Designing a nanobody against a Novosphingobium epoxide hydrolase domain

The site on this limonene-1,2-epoxide hydrolase domain-containing protein from Novosphingobium posed a mixed chemical problem. Aromatic and aliphatic side chains from helices, strands and loops lay beside glutamates and exposed backbone, so a binder had to cover greasy surface while accommodating polar groups.

Target sequence: MPSPSETVCAFLARWEKPGDLYAAFDDYFTPETVWENVGWATTVGADEANALNRGYEEALGMTAIRVENLAVAEVGNKVLTERIDHIIGKDGEAMISPHVMGIFEVEDGRITAWRDYFDTRTYAPPE

Starting nanobody: QVQLVESGGGLVQAGGSLRLSCAASGFTLRGLISAWFRRAPGKEREFVAAILPGDVHTFYTDSVKGRFTISRDHAKNTVSLQMNSLRPEDTAVYYCATFDPRKITFYWGQGTRVTVSA

Predicted complex (target, then binder):
């Protein structure tokens, strides 16, 4: 049985291969998994998560996400990550590379809850 | 009623310029992703350009880089596409689109035709 951190790192590594991101969400999520992009979007289950991901693919021309893990810590069934998520375009180059802090909750090799925190000023201008 | 309405299309000779505009009504573009797509005769719809909510980050398909510029005017609630150095292969119906990630929803305009003659 992989550790919680091994589960999360394997999940994130799946995003780099074009076309594999959607299957990764299907494989690692449960039907009840809450993915919270804090201050941005919240989804429940893989179908909603992948609808959001398809929205980004269509809206931006995203093809993959290459994750650079800066730090990973495991506390019980929780995994804390400091990441740079390189959003890869159709030319194979990074379009934008947000710095993200994430908390994952893992049970039985599946992600049951996940919260990402990032600087929304890049994505949502001040009112 | 939520609506996107494109304007500014027309006939132009190769090497010329056009500016497309897209007015949003019933919602604000602020905080959303705006994009332009196009459909050439006999081809699938393709991504052209996008602008992120902060208006700092823009993205372009390779064939239009350096020639097209996407921008937004929040006072007018519009997104624009400045198209320079136009080529016959830019001939298409151009669609304005906006993606709201909080609702996981796209809004689409009706399209405006651009024809570039040799």

All structures and binding effects here, however reasonable they look, were computed rather than measured. Numbering is sequential along each chain, not by an antibody scheme.

In the starting model, the nanobody's CDR3 lay against the target helix bearing Tyr56 and Ala59 and reached target Trp40. CDR2 covered target Leu60, Ile96 and Tyr123, while framework Arg45 formed a salt bridge with target Glu58. Each trial edited the baseline, meaning the best nanobody so far.

Trial 1. H57R, K103R and F106D greatly reduced predicted binding. Binder His57 had rested on target Ile96 and Thr122, and Phe106 on target Glu58 and Ala59, while Lys103 had no steady partner. The variant could not be placed reliably, but a carboxylate near Glu58 and a positive charge against Ile96 were both plausible penalties.

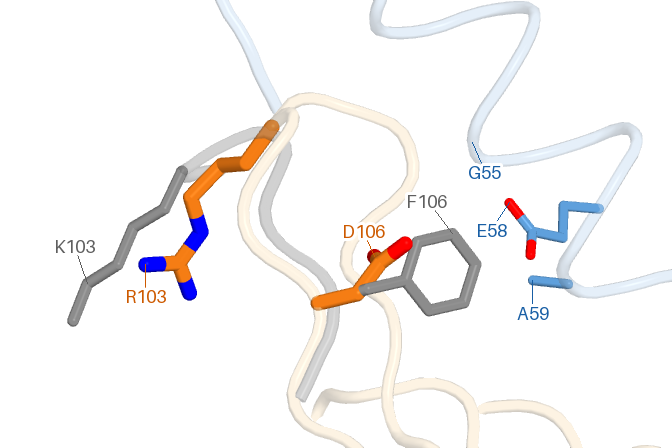
F106D and K103R overlaid on the baseline pose with target Gly55, Glu58 and Ala59, showing old side chains in gray, new ones in orange and target residues in blue. Throughout, dashed lines are the polar contacts of just the one model drawn; the description keeps to bonds found in a majority of the models.

Trial 2. With L52I and P53G, the design ranked lower. In CDR2, Leu52 had touched target Leu60 and Tyr123, and Pro53 target Trp40, Tyr123 and Ala124. Exchanging proline for glycine removes a ring and frees the backbone, but without a dependable pose, neither edit could be blamed.

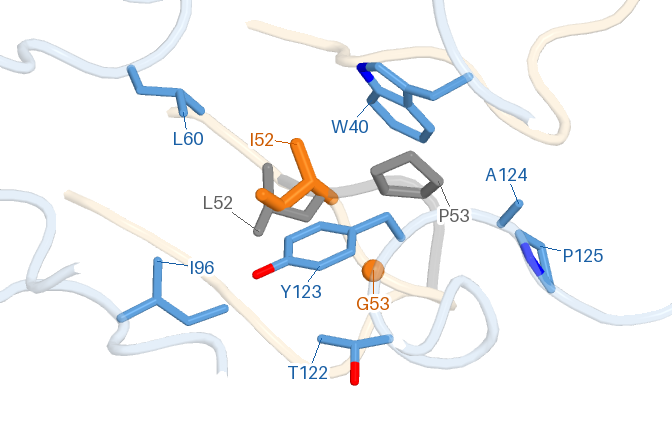
P53G and L52I overlaid on the baseline pose near target Trp40, Leu60 and Tyr123.

Trial 3. A50S, P53G and H57I improved predicted binding and became the baseline. Binder Ala50 had leaned on target Leu60, whereas Ser50 hydrogen-bonded to the backbone of target Ala59. Ile57 kept the contact with target Ile96 and traded Thr122 for Tyr123. Gly53 only grazed the target, and in CDR1, Ile33 gained target Ala59 as Arg30 lost target Pro125. The hydrogen bond and the greasier residue 57 may have outweighed the lost proline packing.

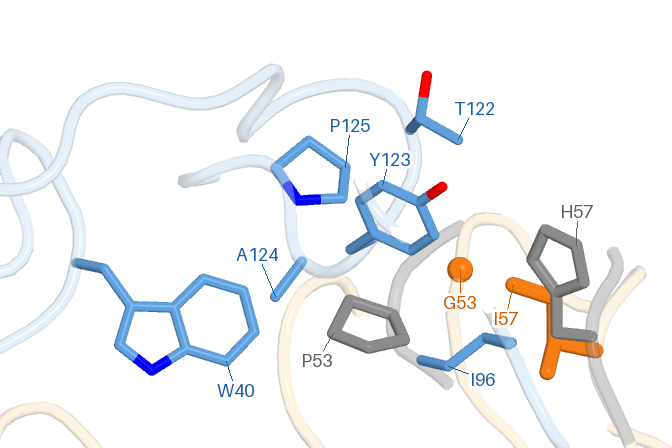
P53G and H57I beside target Trp40, Ile96, Thr122 and Tyr123.

Trial 4. T28Y, I33D and G53F were predicted to destabilize the complex severely. Binder Ile33 had sat against target Tyr56, Ala59 and Leu60, where aspartate would probably shed water without finding a countercharge. Phe53 may also have crowded target Thr122 and Tyr123, while binder Thr28 had no lasting contact to lose. No reliable pose was available to check these ideas.

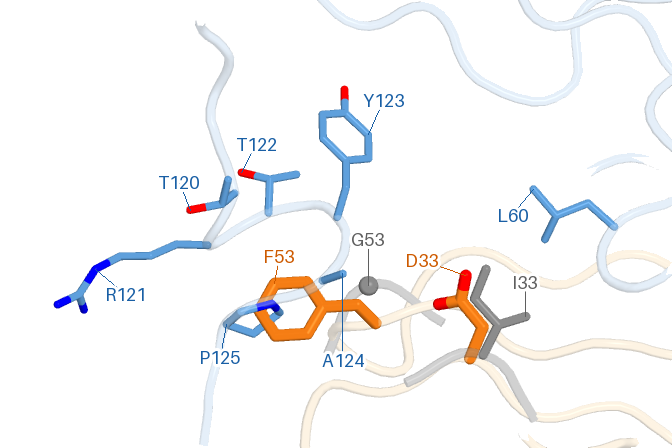
I33D and G53F superposed on the baseline near target Leu60, Thr122 and Tyr123.

Trial 5. After I33T, I57K and P101F, predicted binding was much weaker, and the orientation was uncertain. Threonine brought a hydroxyl to the nonpolar seat of binder Ile33, and lysine put charge where Ile57 had met target Ile96 and Tyr123. In CDR3, Pro101 had fitted against target Trp40 and Tyr56, perhaps leaving too little room for a phenyl ring.

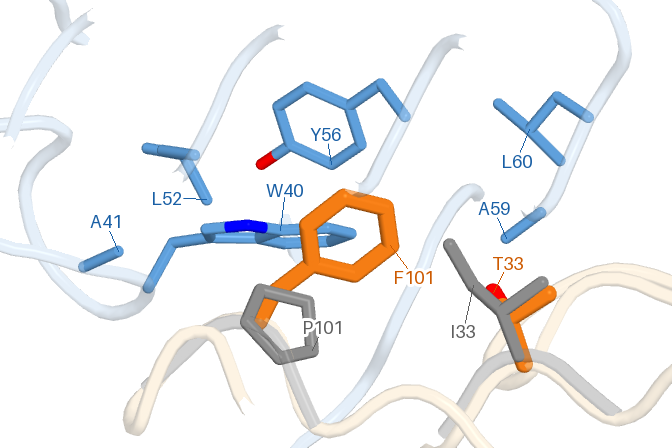
P101F and I33T overlaid on the baseline pose beside target Trp40, Tyr56 and Leu60.

Trial 6. The combination of L52I, F59L and I104F ranked far lower. Binder Leu52 and Phe59 had shared target Leu60, with Phe59 also reaching target Met95, and binder Ile104 had lain on target Ala51 and Leu52. All three positions stayed hydrophobic, suggesting a problem of shape, although the variant gave no trustworthy contacts.

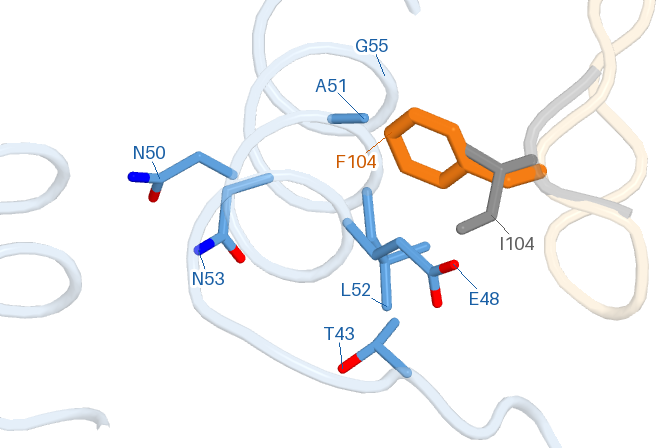
I104F superposed on the baseline near target Glu48, Ala51 and Leu52.

Trial 7. I33V, S50M and I57F sharply reduced predicted binding. Methionine could not reproduce the hydroxyl of binder Ser50, the residue that had bonded to target Ala59. Valine shortened the side chain facing target Tyr56, and phenylalanine enlarged the one facing target Ile96 and Tyr123. With the pose unresolved, the cause remained open.

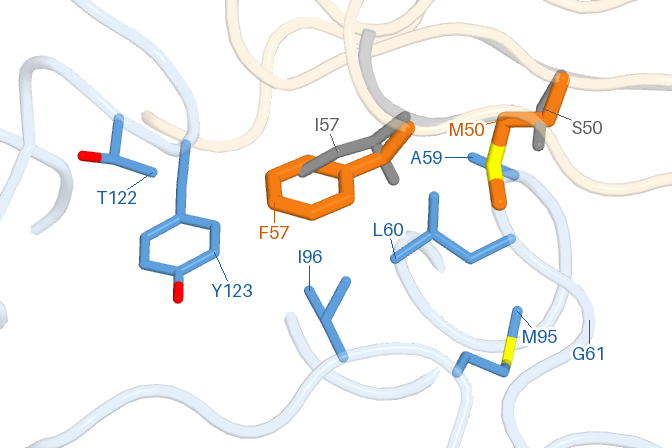
I57F and S50M overlaid on the baseline pose with target Ala59, Leu60, Ile96 and Tyr123.

Trial 8. G31S, L32S and F106M were predicted to stabilize the complex, and all were carried forward. Binder Met106 retained the phenylalanine's packing against target Glu58 and Ala59, though not Gly55. In CDR1, residue 31 moved from brushing target Ala124 and Pro125 to brushing Trp40, and residue 32 still had no steady partner. Binder Phe59 gained target Ile96, while Pro101 lost target Tyr56. Flexible methionine may have suited the helix surface, but the contacts did not clearly explain the gain.

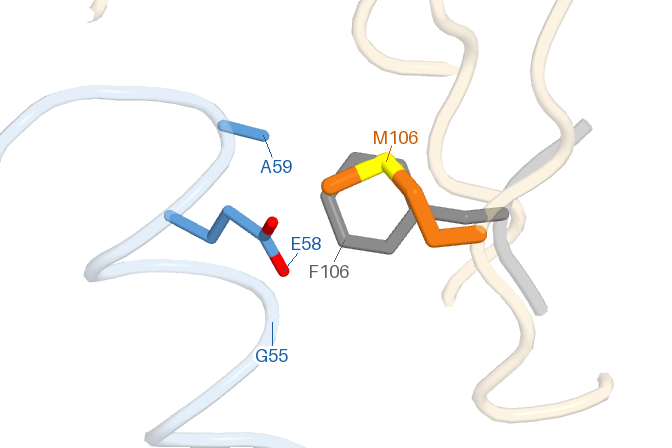
F106M beside target Gly55, Glu58 and Ala59.

Trial 9. With L52I and I57F, predicted binding was stronger, and the pair entered the baseline. Binder Leu52 had by now only skimmed target Leu60 and Tyr123, whereas Ile52 packed against target Trp40 and Leu60. Phe57 added target Tyr123 to the Ile96 and Thr122 contacts that isoleucine had made in the preceding baseline. A potentially repulsive approach between binder Asp62 and target Asp91 disappeared, though binder Phe47 lost target Leu60 and Arg102 lost its hydrogen bond to target Trp40. Fuller nonpolar packing by CDR2 was a likely benefit. Both edits had appeared in lower-ranking variants, so the accompanying residues evidently mattered.

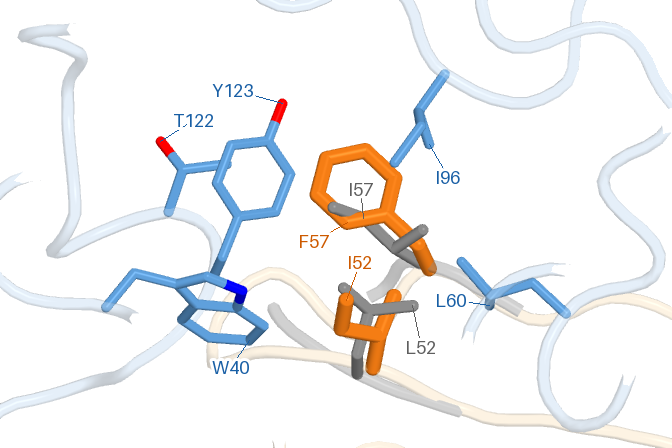
I57F and L52I among target Trp40, Leu60, Ile96, Thr122 and Tyr123.

Trial 10. R30L, G53A and I104V left predicted binding much weaker. Binder Leu30 kept target Pro125 but lost arginine's contact with target Glu127, and presumably some electrostatic attraction. Ala53 settled against target Tyr123 while binder Phe57 lost target Thr122, suggesting that the added methyl disturbed CDR2. Val104 still reached target Ala51 and Leu52. These modest shifts only partly explained so large a drop.

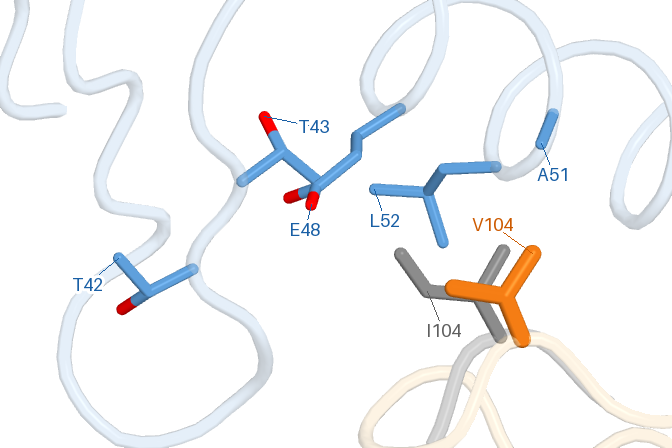
I104V near target Glu48, Ala51 and Leu52.

Trial 11. The variant carrying F57V, F59L and P101G ranked far lower. Binder Val57 held target Ile96 but no longer reached Thr122 or Tyr123, and Gly101 made only glancing contact where proline had covered target Trp40. Leu59 kept all of phenylalanine's partners. Smaller side chains probably buried less surface, a loss that new contacts from binder Ile33 and Phe47 did not offset.

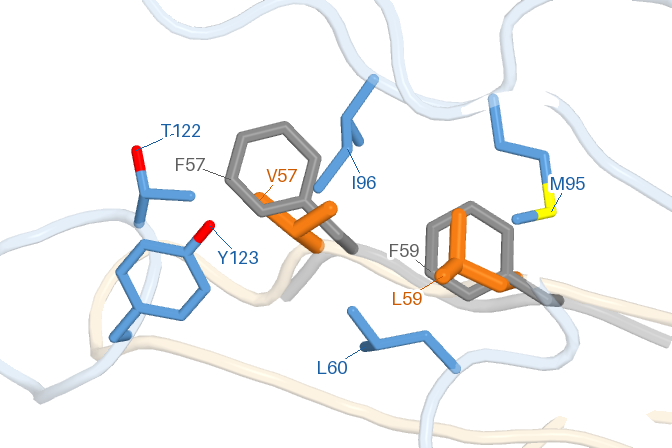
F59L and F57V beside target Leu60, Met95, Ile96 and Tyr123.

Trial 12. R30S and G54V reduced predicted binding. Where binder Gly54 had hardly met the target, Val54 touched target Pro125 and made a main-chain hydrogen bond with target Thr122. Ser30, however, lost target Glu127, as Leu30 had. That loss, or the strain of placing valine at a glycine position, may have outweighed the new bond.

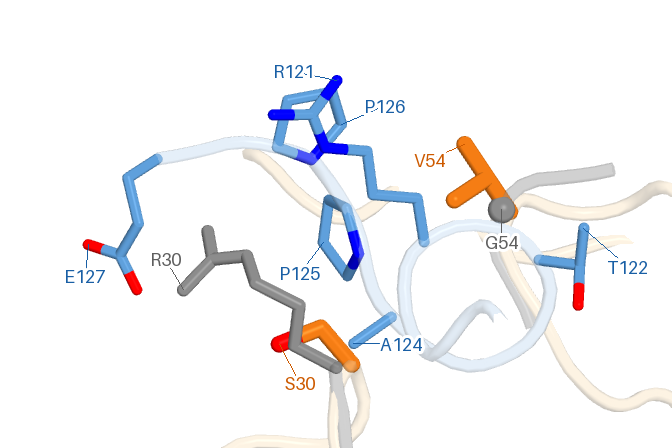
R30S and G54V with target Thr122, Pro125 and Glu127.

Trial 13. S50A, I52L and M106D were predicted to destabilize the complex greatly, and no convincing pose emerged. The two reversions removed the serine that bonded to target Ala59 and the isoleucine that reached target Trp40. Aspartate at binder position 106 again risked repulsion from target Glu58.

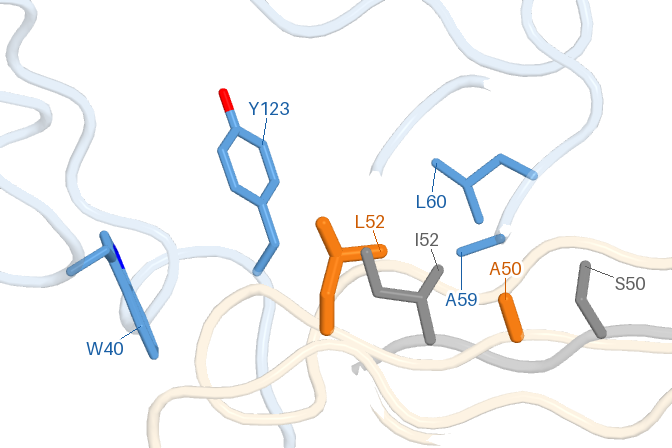
I52L and S50A superposed on the baseline near target Trp40, Ala59 and Leu60.

Trial 14. With I52W and F57W, the design ranked far lower. Binder Trp52 kept target Trp40 and Leu60 and added Ile96 and Tyr123, while binder Trp57 lost target Tyr123. The two indoles may have competed for the same space, so that wider contact came with a poorer fit.

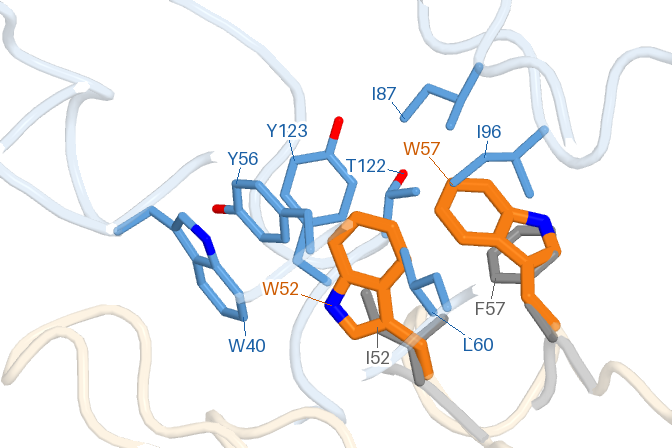
I52W and F57W among target Trp40, Leu60, Ile96 and Tyr123.

Trial 15. S50A, G53Q and P101M gave much weaker predicted binding. Alanine again removed the binder hydroxyl near target Ala59, glutamine added bulk beside target Thr122, Tyr123 and Pro125, and methionine replaced the rigid ring on target Trp40. Any of these could have contributed, but the variant's placement was too uncertain to tell.

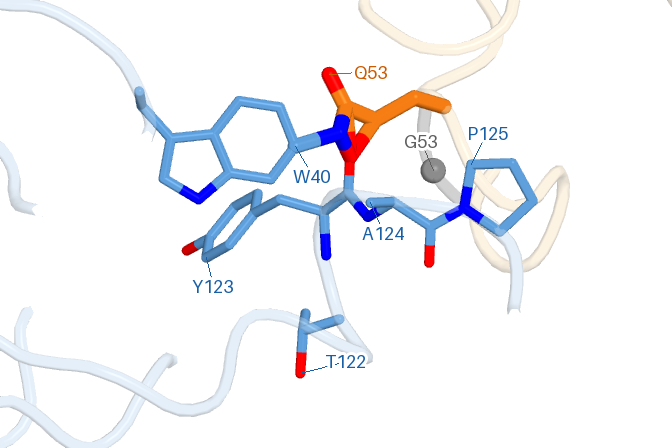
G53Q overlaid on the baseline pose near target Trp40, Thr122, Tyr123 and Pro125.

The best design was that of trial 9, which carried G31S, L32S, A50S, L52I, P53G, H57F and F106M relative to the start. It ranked far higher than the starting nanobody, and its interface was predicted with confidence.

Final nanobody: QVQLVESGGGLVQAGGSLRLSCAASGFTLRSSISAWFRRAPGKEREFVASIIGGDVFTFYTDSVKGRFTISRDHAKNTVSLQMNSLRPEDTAVYYCATFDPRKITMYWGQGTRVTVSA

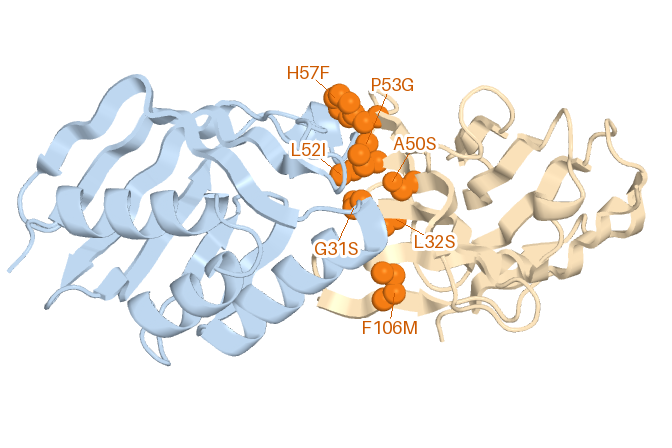
The final complex, with the target in pale blue, the binder in pale orange and side chains that differ from the start as orange spheres.

For this target, the predictions favored closely sized nonpolar side chains with a few polar anchors, although no edit was tested alone. In CDR2, Ile52, Phe57 and Phe59 covered target Trp40, Leu60, Met95, Ile96 and Tyr123, with glycine at binder position 53 and Ser50 bonding to target backbone. Binder Ile33, Phe99, Ile104 and Met106 lined the helix running through target Tyr56, and compact Pro101 sat on target Trp40. Binder Arg30, Arg45 and Arg102 met target Glu127, Glu58 and the Gly39 backbone, respectively. The predictions disfavored combinations that put charge at binder positions 33, 57 or 106, removed Arg30 or Ser50, replaced Pro101 or Ile104, shrank the CDR2 phenylalanines, or placed tryptophan at both 52 and 57.